The target is a DUF4352 domain-containing protein from Actinomycetes, and the starting design is an 82-residue minibinder.

Target: MSAAASAPDAPVVYADGVTLQITDVSYATETSQGPGTATGREFARLTVELTNGSSQPIDVSTSVVTVLDAEGNRLTPVYTPESGARDFSGTVDPRQTTTAVYAVAAPTDHSAPLTIVVDFDALHTSAVFRGALT

Starting design: SNPVYTFKFGDIELEISEEEVIVKYKGEVIGTYIRKEDMLILYDKEGEPQQSVITKDLSELETLKKVAKKIARKVRKFFFGQ

Predicted starting complex, target first:
């Protein structure tokens, strides 16, 4: 079972007060060279914000984010300096907010709907954002 | 020489060293985490990055046990939806 946002820029809100939101989407081009890179490839960068509105600390260090294109295929992550990708890590205390940056190979059509699934810990259902981002 | 530590979580086996974590499922290598600063980036057999985990250091045994559990949970969720 998952928790779905009402729109791609709307928050996912859990009953215990935890909130996730995609707060930024931008596109850029890889300029890095070397293994695991694709120089010239366009990537989408997503900033995901988690606010712990619950009364318990939340360990987000095992988070998994998956981005699916309109056909359901997973978009390849981009870990280059220009992407700034950095997963959630550590523990989020009550009333605190943390962010993560995820970068994926950009879909050819930026207006095509994406599905973004955020599994941030074992105690909450997946947060799901669907729609074109921008 | 750099030691290699092995942790087994059901069918998932992790071979952890300072610079990499080899991920095996039922004895078969399914991917390798390679260290990049404080991140371990998982690459599949094709050499494509798939996900990452943030961890600072694999040199202390207690830290290794915690990191291994974290990686196993991410692997289980990522590859098997668990």
């Amino acid at each position: 079972m998952s928790a779905a946002a009402s729109a791609p820029d709307a928050p996912v809100v859990y009953a215990d007060g935890v909130t996730l939101q995609i707060t930024d989407v931008s596109y850029a081009t890889e300029t890095s060279q070397g293994p695991g890179t694709a120089t010239g490839r366009e990537f989408a960068r997503l900033t995901v914000e988690l606010t712990n509105g619950s009364s318990q600390p939340i360990d987000v260090s095992t988070s998994v984010v998956t981005v699916l294109d309109a056909e359901g295929n997973r978009l390849t992550p981009v870990y280059t300096p220009e992407s700034g990708a950095r997963d959630f890590s550590g523990t989020v205390d009550p009333r605190q907010t943390t962010t993560a940056v995820y970068a994926v190979a950009a879909p050819t059509d930026h207006s095509a709907p994406l599905t973004i699934v955020v599994d941030f810990d074992a105690l909450h259902t997946s947060a799901v954002f669907r729609g074109a981002l921008t | 020489s750099n030691p290699v530590y092995t942790f087994k979580f059901g069918d998932i086996e992790l071979e952890i060293s300072e610079e990499e974590v080899i991920v095996k499922y039922k004895g078969e290598v399914i991917g390798t985490y390679i260290r990049k600063e404080d991140m371990l980036i998982l690459y599949d057999k094709e050499g494509e990055p798939q996900q990452s985990v943030i961890t600072k250091d694999l040199s202390e045994l207690e830290t290794l046990k915690k990191v291994a559990k974290k990686i196993a949970r991410k692997v289980r969720k990522f590859f098997f939806g668990q």

The binder meets the target with its sheet and its second helix. On the sheet side, Ser52 makes a backbone hydrogen bond to target Tyr79, Ile41 and Pro49 flank that tyrosine, and Ile54 lies against target Arg86, Asp87 and Ser89. From the helix, Lys74 and Lys77 form salt bridges with target Asp87 and Asp119, while Phe78 covers target Val64.

All structures and outcomes here are computed, and none is measured in an assay. Each design is compared with the working design, the best so far, and its edits carry forward only if it takes over that role. Edited residues always belong to the binder.

## Design 1

Lys56 to Glu with Arg73 to Met is predicted to enhance affinity, and this becomes the working design. Position 56 has no steady contact either way, and Met73 only grazes target Thr62, where the arginine rested. Binder Lys77 gains hydrogen bonds to that threonine, which may explain the improvement, though neither edit is isolated.

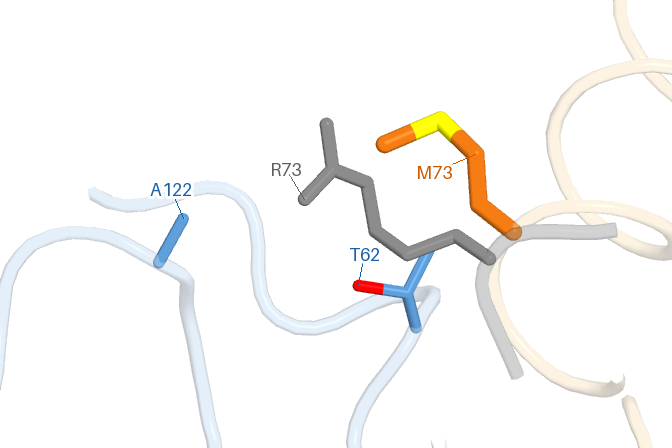
Arg73 to Met beside target Thr62 and Ala122, with the old side chain gray, the new one orange and target residues blue. Dashes in these pictures mark polar contacts in a single prediction; the text goes by what most predictions agree on, which may be fewer bonds.

## Design 2

With Asp38 to Leu, Gln51 to Met, Lys70 to Leu and Lys74 to Thr, the design should come out far behind. It has no reliable pose. Asp38 and Lys74 formed salt bridges with target Arg86 and Asp87, which their uncharged replacements cannot do.

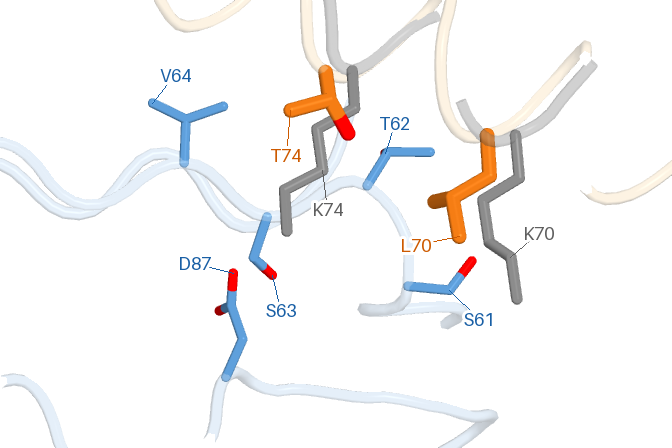
Lys74 to Thr and Lys70 to Leu, overlaid on the earlier pose near target Thr62, Ser63 and Asp87.

## Design 3

For Phe9 to Leu, Gln50 to Ala, Ser52 to Pro and Ile54 to Asp, the prediction is much worse, with no settled placement. Proline lacks a backbone NH and suits strands poorly, so it may disrupt the bond to target Tyr79. Asp54 would also bring negative charge close to target Asp87.

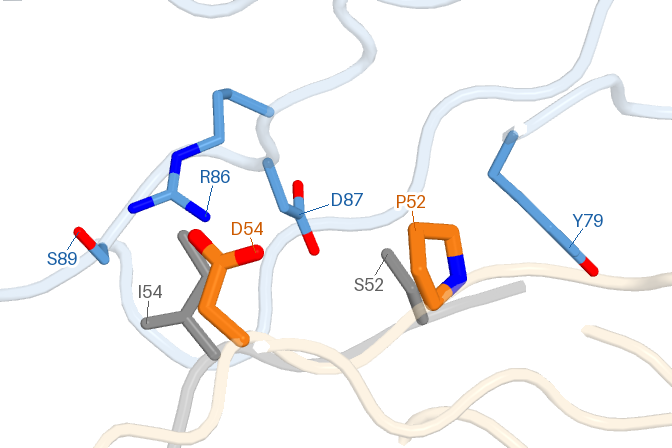
Ile54 to Asp and Ser52 to Pro, with target Tyr79, Arg86, Asp87 and Ser89.

## Design 4

After Met39 to Lys and Gln51 to Phe, predicted binding is reduced. Lys39 gains a hydrogen bond to the backbone of target Ala85, while Phe51 stays peripheral. Across the interface, binder Lys77 loses its packing and salt bridge with target Asp119, which may outweigh the new bonding.

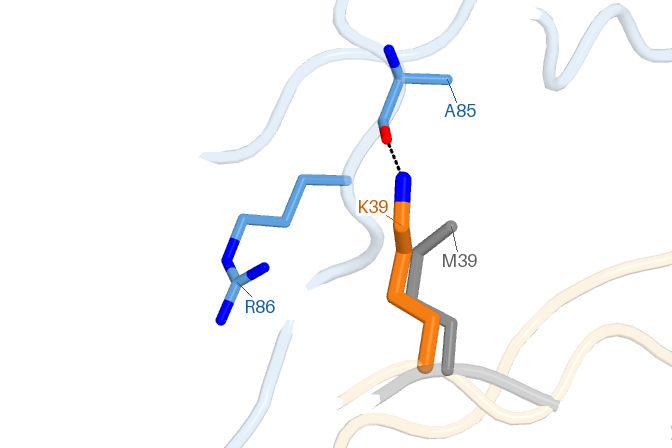
Met39 to Lys beside target Ala85 and Arg86.

## Design 5

Pro49 to Asp with Lys77 to Phe is expected to reduce affinity sharply, and the pose is uncertain. Phenylalanine can reproduce neither the lysine's side-chain hydrogen bonding at target Thr62 nor its pairing with Asp119. Aspartate also removes the proline ring that lay against target Tyr79.

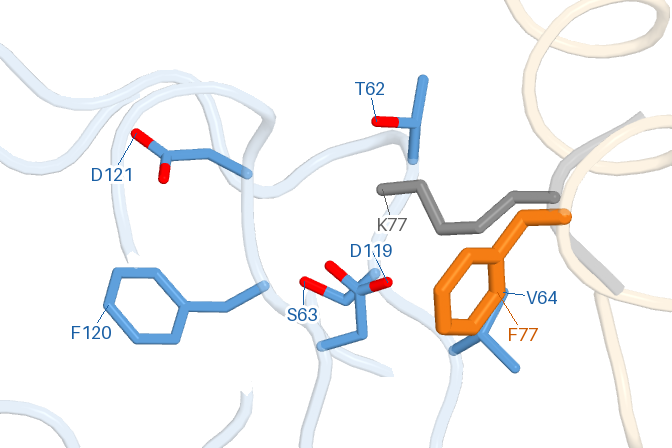
Lys77 to Phe, overlaid on the earlier pose near target Thr62, Val64 and Asp119.

## Design 6

With Lys36 to Tyr and Met39 to Lys, the design should come out level with the working design, which stays. Tyr36 only brushes target Pro81. Lys39 again bonds to the backbone of target Ala85, but sits near the like-charged Arg86, so the effects may cancel.

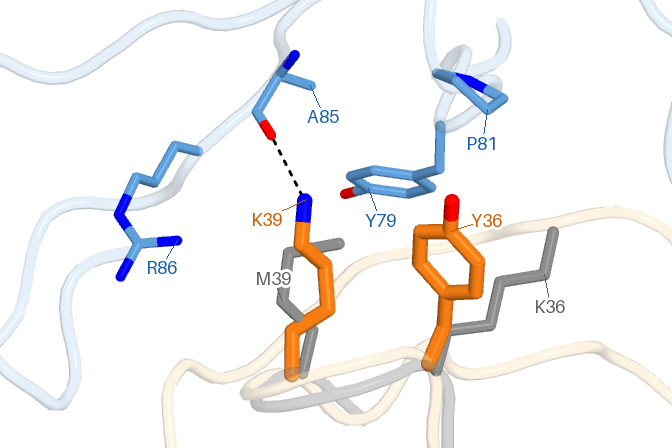
Met39 to Lys and Lys36 to Tyr, with target Tyr79, Pro81, Ala85 and Arg86.

## Design 7

For Lys36 to Arg and Ile54 to Phe, the computed call is far worse, and no dependable pose emerges. Lys36 was marginal, whereas Ile54 fitted against target Arg86, Asp87 and Ser89. A rigid aromatic ring may be too bulky there.

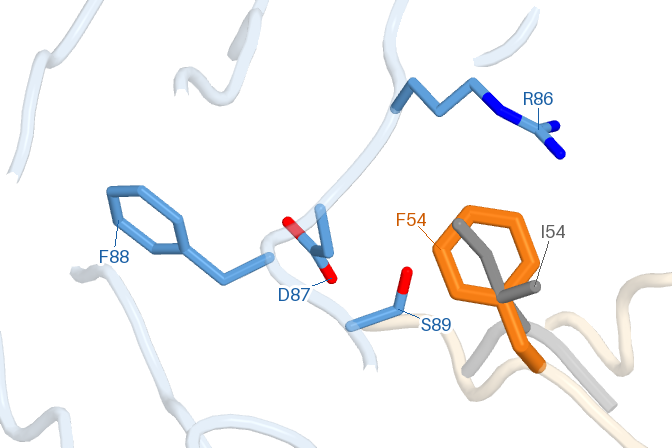
Ile54 to Phe beside target Arg86, Asp87, Phe88 and Ser89.

## Design 8

After Gln50 to Met and Lys77 to Asp, modelled binding falls steeply, leaving the placement unresolved. Gln50 made only glancing contacts. The likelier cause is position 77, where a short acid would face target Asp119 in place of a complementary positive charge.

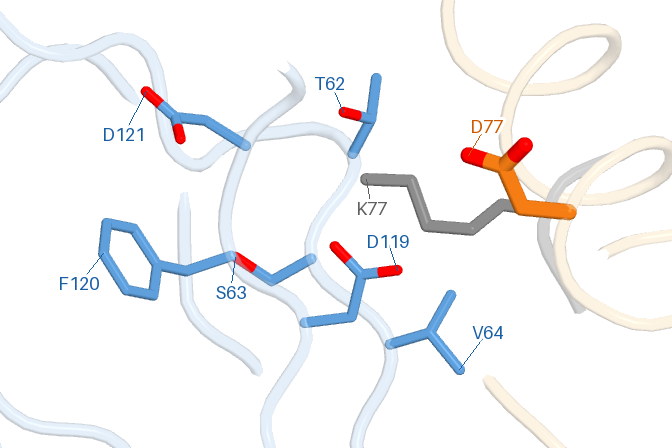
Lys77 to Asp, overlaid on the earlier pose near target Thr62, Asp119 and Asp121.

## Design 9

Met39 to Trp, Gln51 to Trp, Ser52 to Trp and Val53 to Asn together are predicted to weaken affinity greatly. No trustworthy pose results. Ser52 sat close against target Tyr79, and so much added bulk probably keeps the strand from approaching.

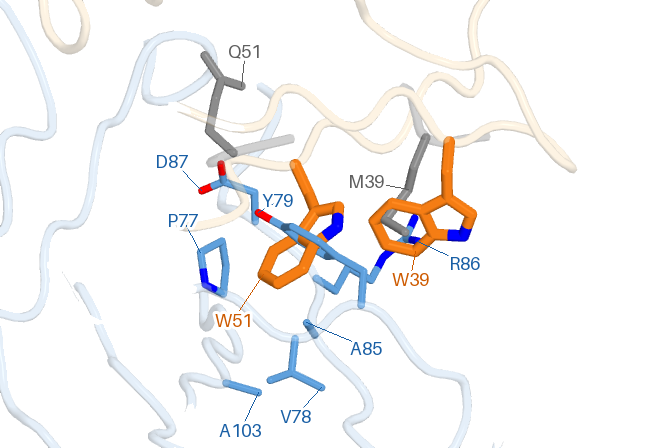
Gln51 to Trp and Met39 to Trp, overlaid on the earlier pose near target Tyr79, Arg86 and Asp87.

## Design 10

With Lys36 to Tyr and Lys74 to Arg, the design should fall behind. Tyr36 remains marginal. Arg74 keeps the salt bridge to target Asp87 and adds a bond to the Ser61 backbone, but binder Lys77 loses target Asp119 and binder Phe78 leaves target Val64. The larger charged group may be displacing the helix.

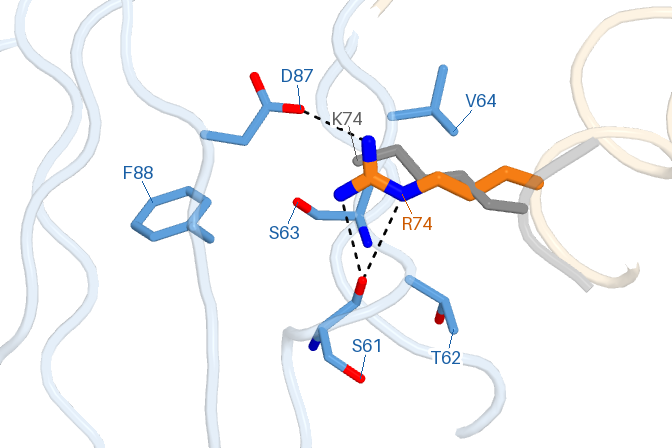
Lys74 to Arg among target Ser61, Thr62, Ser63, Val64 and Asp87.

## Design 11

For Lys36 to His, Asp38 to Asn, Pro49 to Gly and Met73 to Ala, the prediction is much worse, without a clear pose. Asn38 cannot keep the salt bridge to target Arg86, and glycine leaves no side chain to meet target Tyr79. Either loss could contribute.

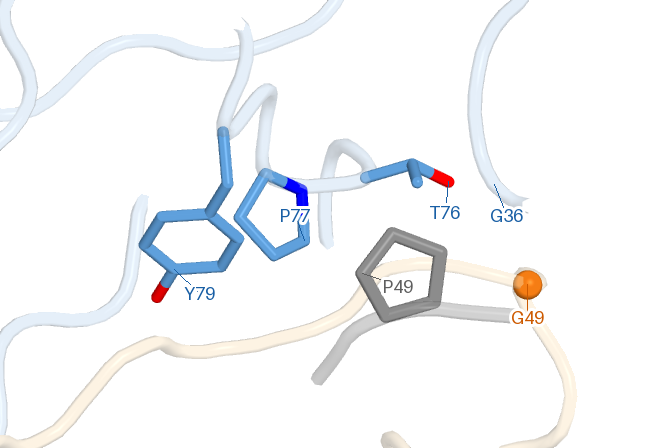
Pro49 to Gly, overlaid on the earlier pose near target Thr76, Pro77 and Tyr79.

## Design 12

After Gln50 to Tyr and Gln51 to Asn, predicted binding is greatly reduced and the pose is in doubt. Both glutamines only skimmed target Pro77 and Tyr79, so their contacts do not explain a drop this large.

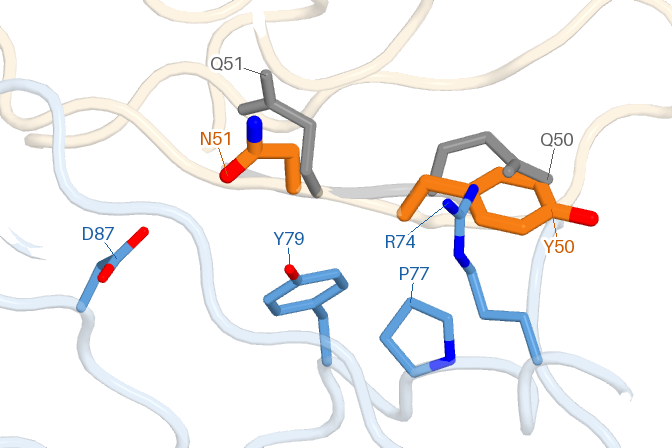
Gln50 to Tyr and Gln51 to Asn, overlaid on the earlier pose near target Arg74, Pro77 and Tyr79.

## Design 13

Ser1 to His, Lys36 to Tyr, Ile54 to Leu and Lys77 to Arg together are predicted to enhance affinity, giving a new working design. His1 makes no steady contact, Tyr36 meets target Pro35, and Leu54 keeps target Arg86 and Ser89 while releasing Asp87. Arg77 retains the bonds to target Thr62 and extends to Asp121, although its contact with Asp119 is no longer a salt bridge.

The first helix also engages: binder Glu56 pairs with target Arg86 and bonds to Ser89, and binder Asp57 rests against target Ser61. This broader interface may underlie the gain, which no single edit can claim.

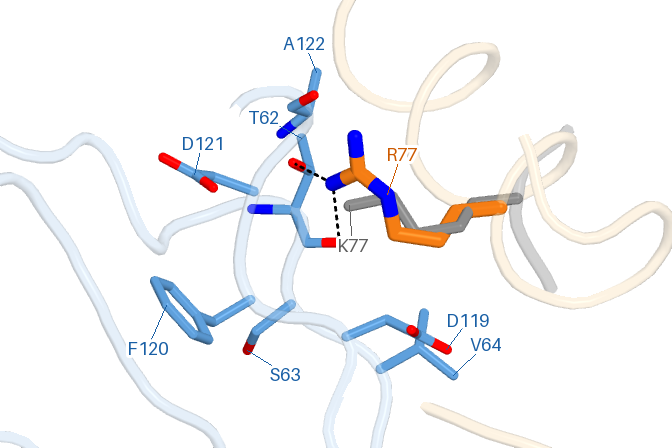
Lys77 to Arg beside target Thr62, Val64, Asp119 and Asp121.

## Design 14

With Ser52 to Val and Phe78 to His, the design should come out far behind. The binder adopts a different pose, with Val52 against target Thr66 and Val117, and His78 at the target's N-terminus. Losing the serine's hydrogen bond to target Asp87 and the phenylalanine's nonpolar cover over target Val64 may both undermine the original placement.

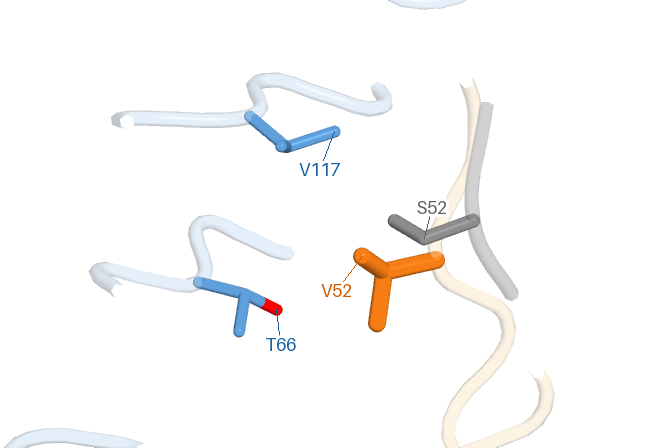
Ser52 to Val near target Thr66 and Val117, with the old binder overlaid on the new pose.

## Design 15

For Glu56 to Gln and Asp57 to Ser, the computed call is far worse. Neither replacement holds a steady contact, so the salt bridge to target Arg86 and the hydrogen bonds to Ser89 and the Gly90 backbone disappear. The acidic pair appears to secure the first helix in a way these neutral polar residues cannot.

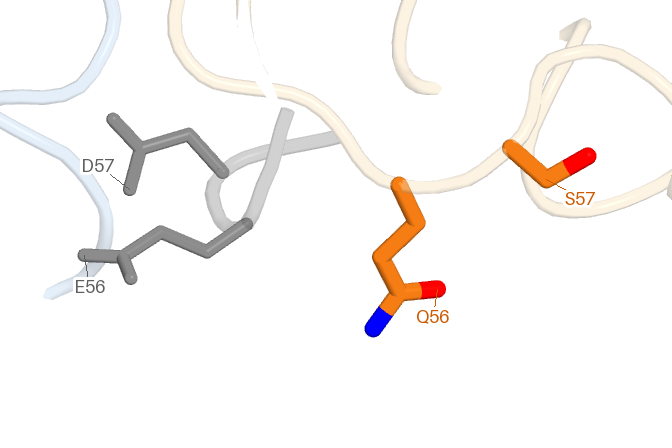
Asp57 to Ser and Glu56 to Gln, with the old binder overlaid on the new pose and no target residue close enough to draw.

## Design 16

After Met39 to Lys and Glu60 to Lys, predicted binding improves, and this becomes the working design. Lys39 keeps the methionine's contact with target Tyr79 and adds a bond to the Ala85 backbone, while position 60 stays out of steady contact. The Ala85 bond also appeared in designs 4 and 6 without a net gain, so either context or Lys60 may matter.

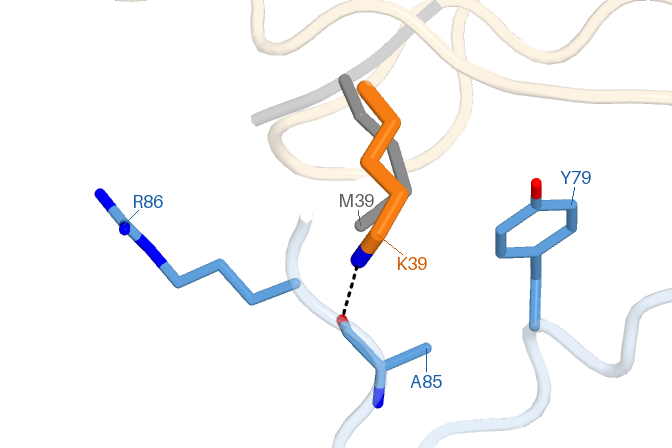
Met39 to Lys beside target Tyr79, Ala85 and Arg86.

## Design 17

Lys8 to Glu with Arg77 to Lys is expected to reduce affinity sharply. Position 8 has no steady contact with either side chain. Lys77 keeps target Thr62, Val64 and Asp119 but no longer reaches Asp121. Binder Glu56 also loses target Arg86 and Ser89, suggesting that the first helix has loosened.

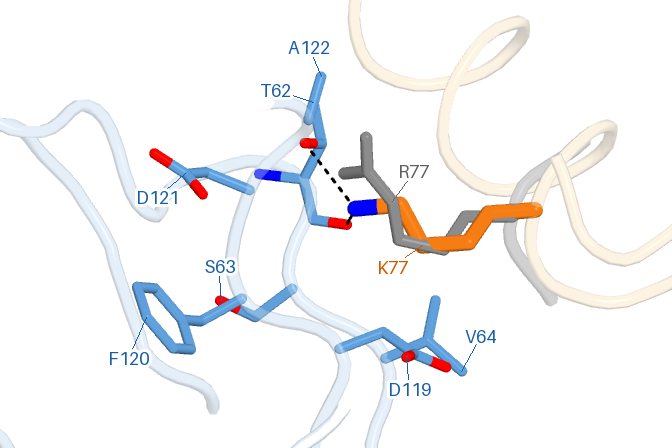
Arg77 to Lys among target Thr62, Val64, Asp119 and Asp121.

## Design 18

With Ser59 to Ile and Arg77 to Lys, the design should fall behind. Position 59 makes no steady contact before or after, and the contact with target Asp121 is again lost. This points to arginine's longer reach being useful, though an indirect effect of Ile59 remains possible.

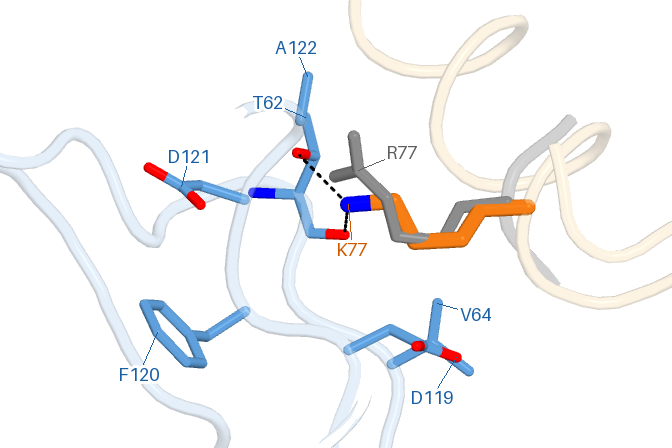
Arg77 to Lys near target Thr62, Asp119 and Asp121.

## Design 19

For Gln51 to Phe and Arg77 to Lys, the prediction is much worse, with no reliable pose. Gln51 had only light contact with target Pro77 and Tyr79. Both substitutions appeared in earlier designs that fell behind, so their costs may add up.

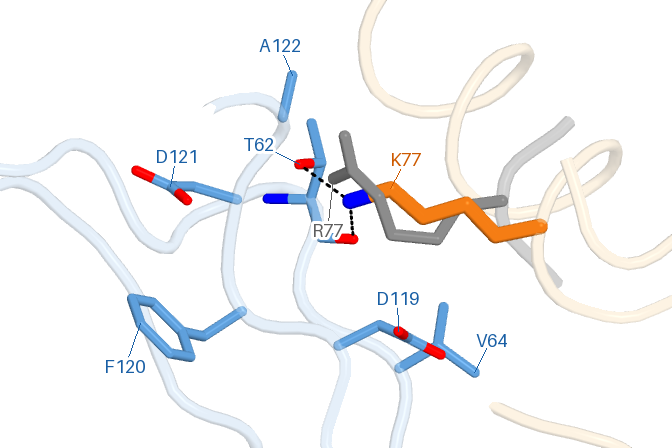
Arg77 to Lys, with target Val64, Asp119 and Asp121.

## The final design

Design 16 is the best overall, with a confidently modelled interface and predicted binding far better than the start. It carries His1, Tyr36, Lys39, Leu54, Glu56, Lys60, Met73 and Arg77.

Final design: HNPVYTFKFGDIELEISEEEVIVKYKGEVIGTYIRYEDKLILYDKEGEPQQSVLTEDLSKLETLKKVAKKIAMKVRRFFFGQ

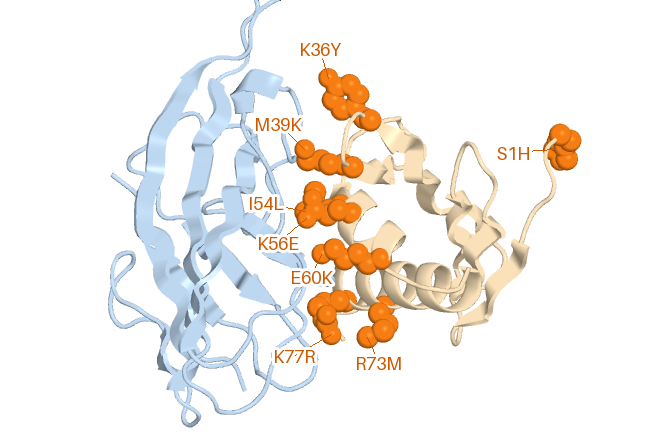
The final complex, with the target pale blue, the binder pale orange and the side chains that differ from the start as orange spheres.

Since edits always came in groups, preferences at single positions are inferences. Around target Tyr79, the predictions favor a close-fitting binder strand with small, polar Ser52, supported by Pro49, Ile41 and Lys39. They favor a medium aliphatic residue at binder position 54, and acids at 56 and 57 to engage target Arg86, Ser89 and Gly90.

On the second helix, they favor Lys70 facing target Asp59, Lys74 paired with target Asp87, Arg77 spanning target Thr62, Asp119 and Asp121, and nonpolar Phe78 over target Val64. They disfavor removing the positive charge at binder position 74 or 77, neutralizing the acidic pair, and placing proline or aromatic bulk along binder positions 50 to 54.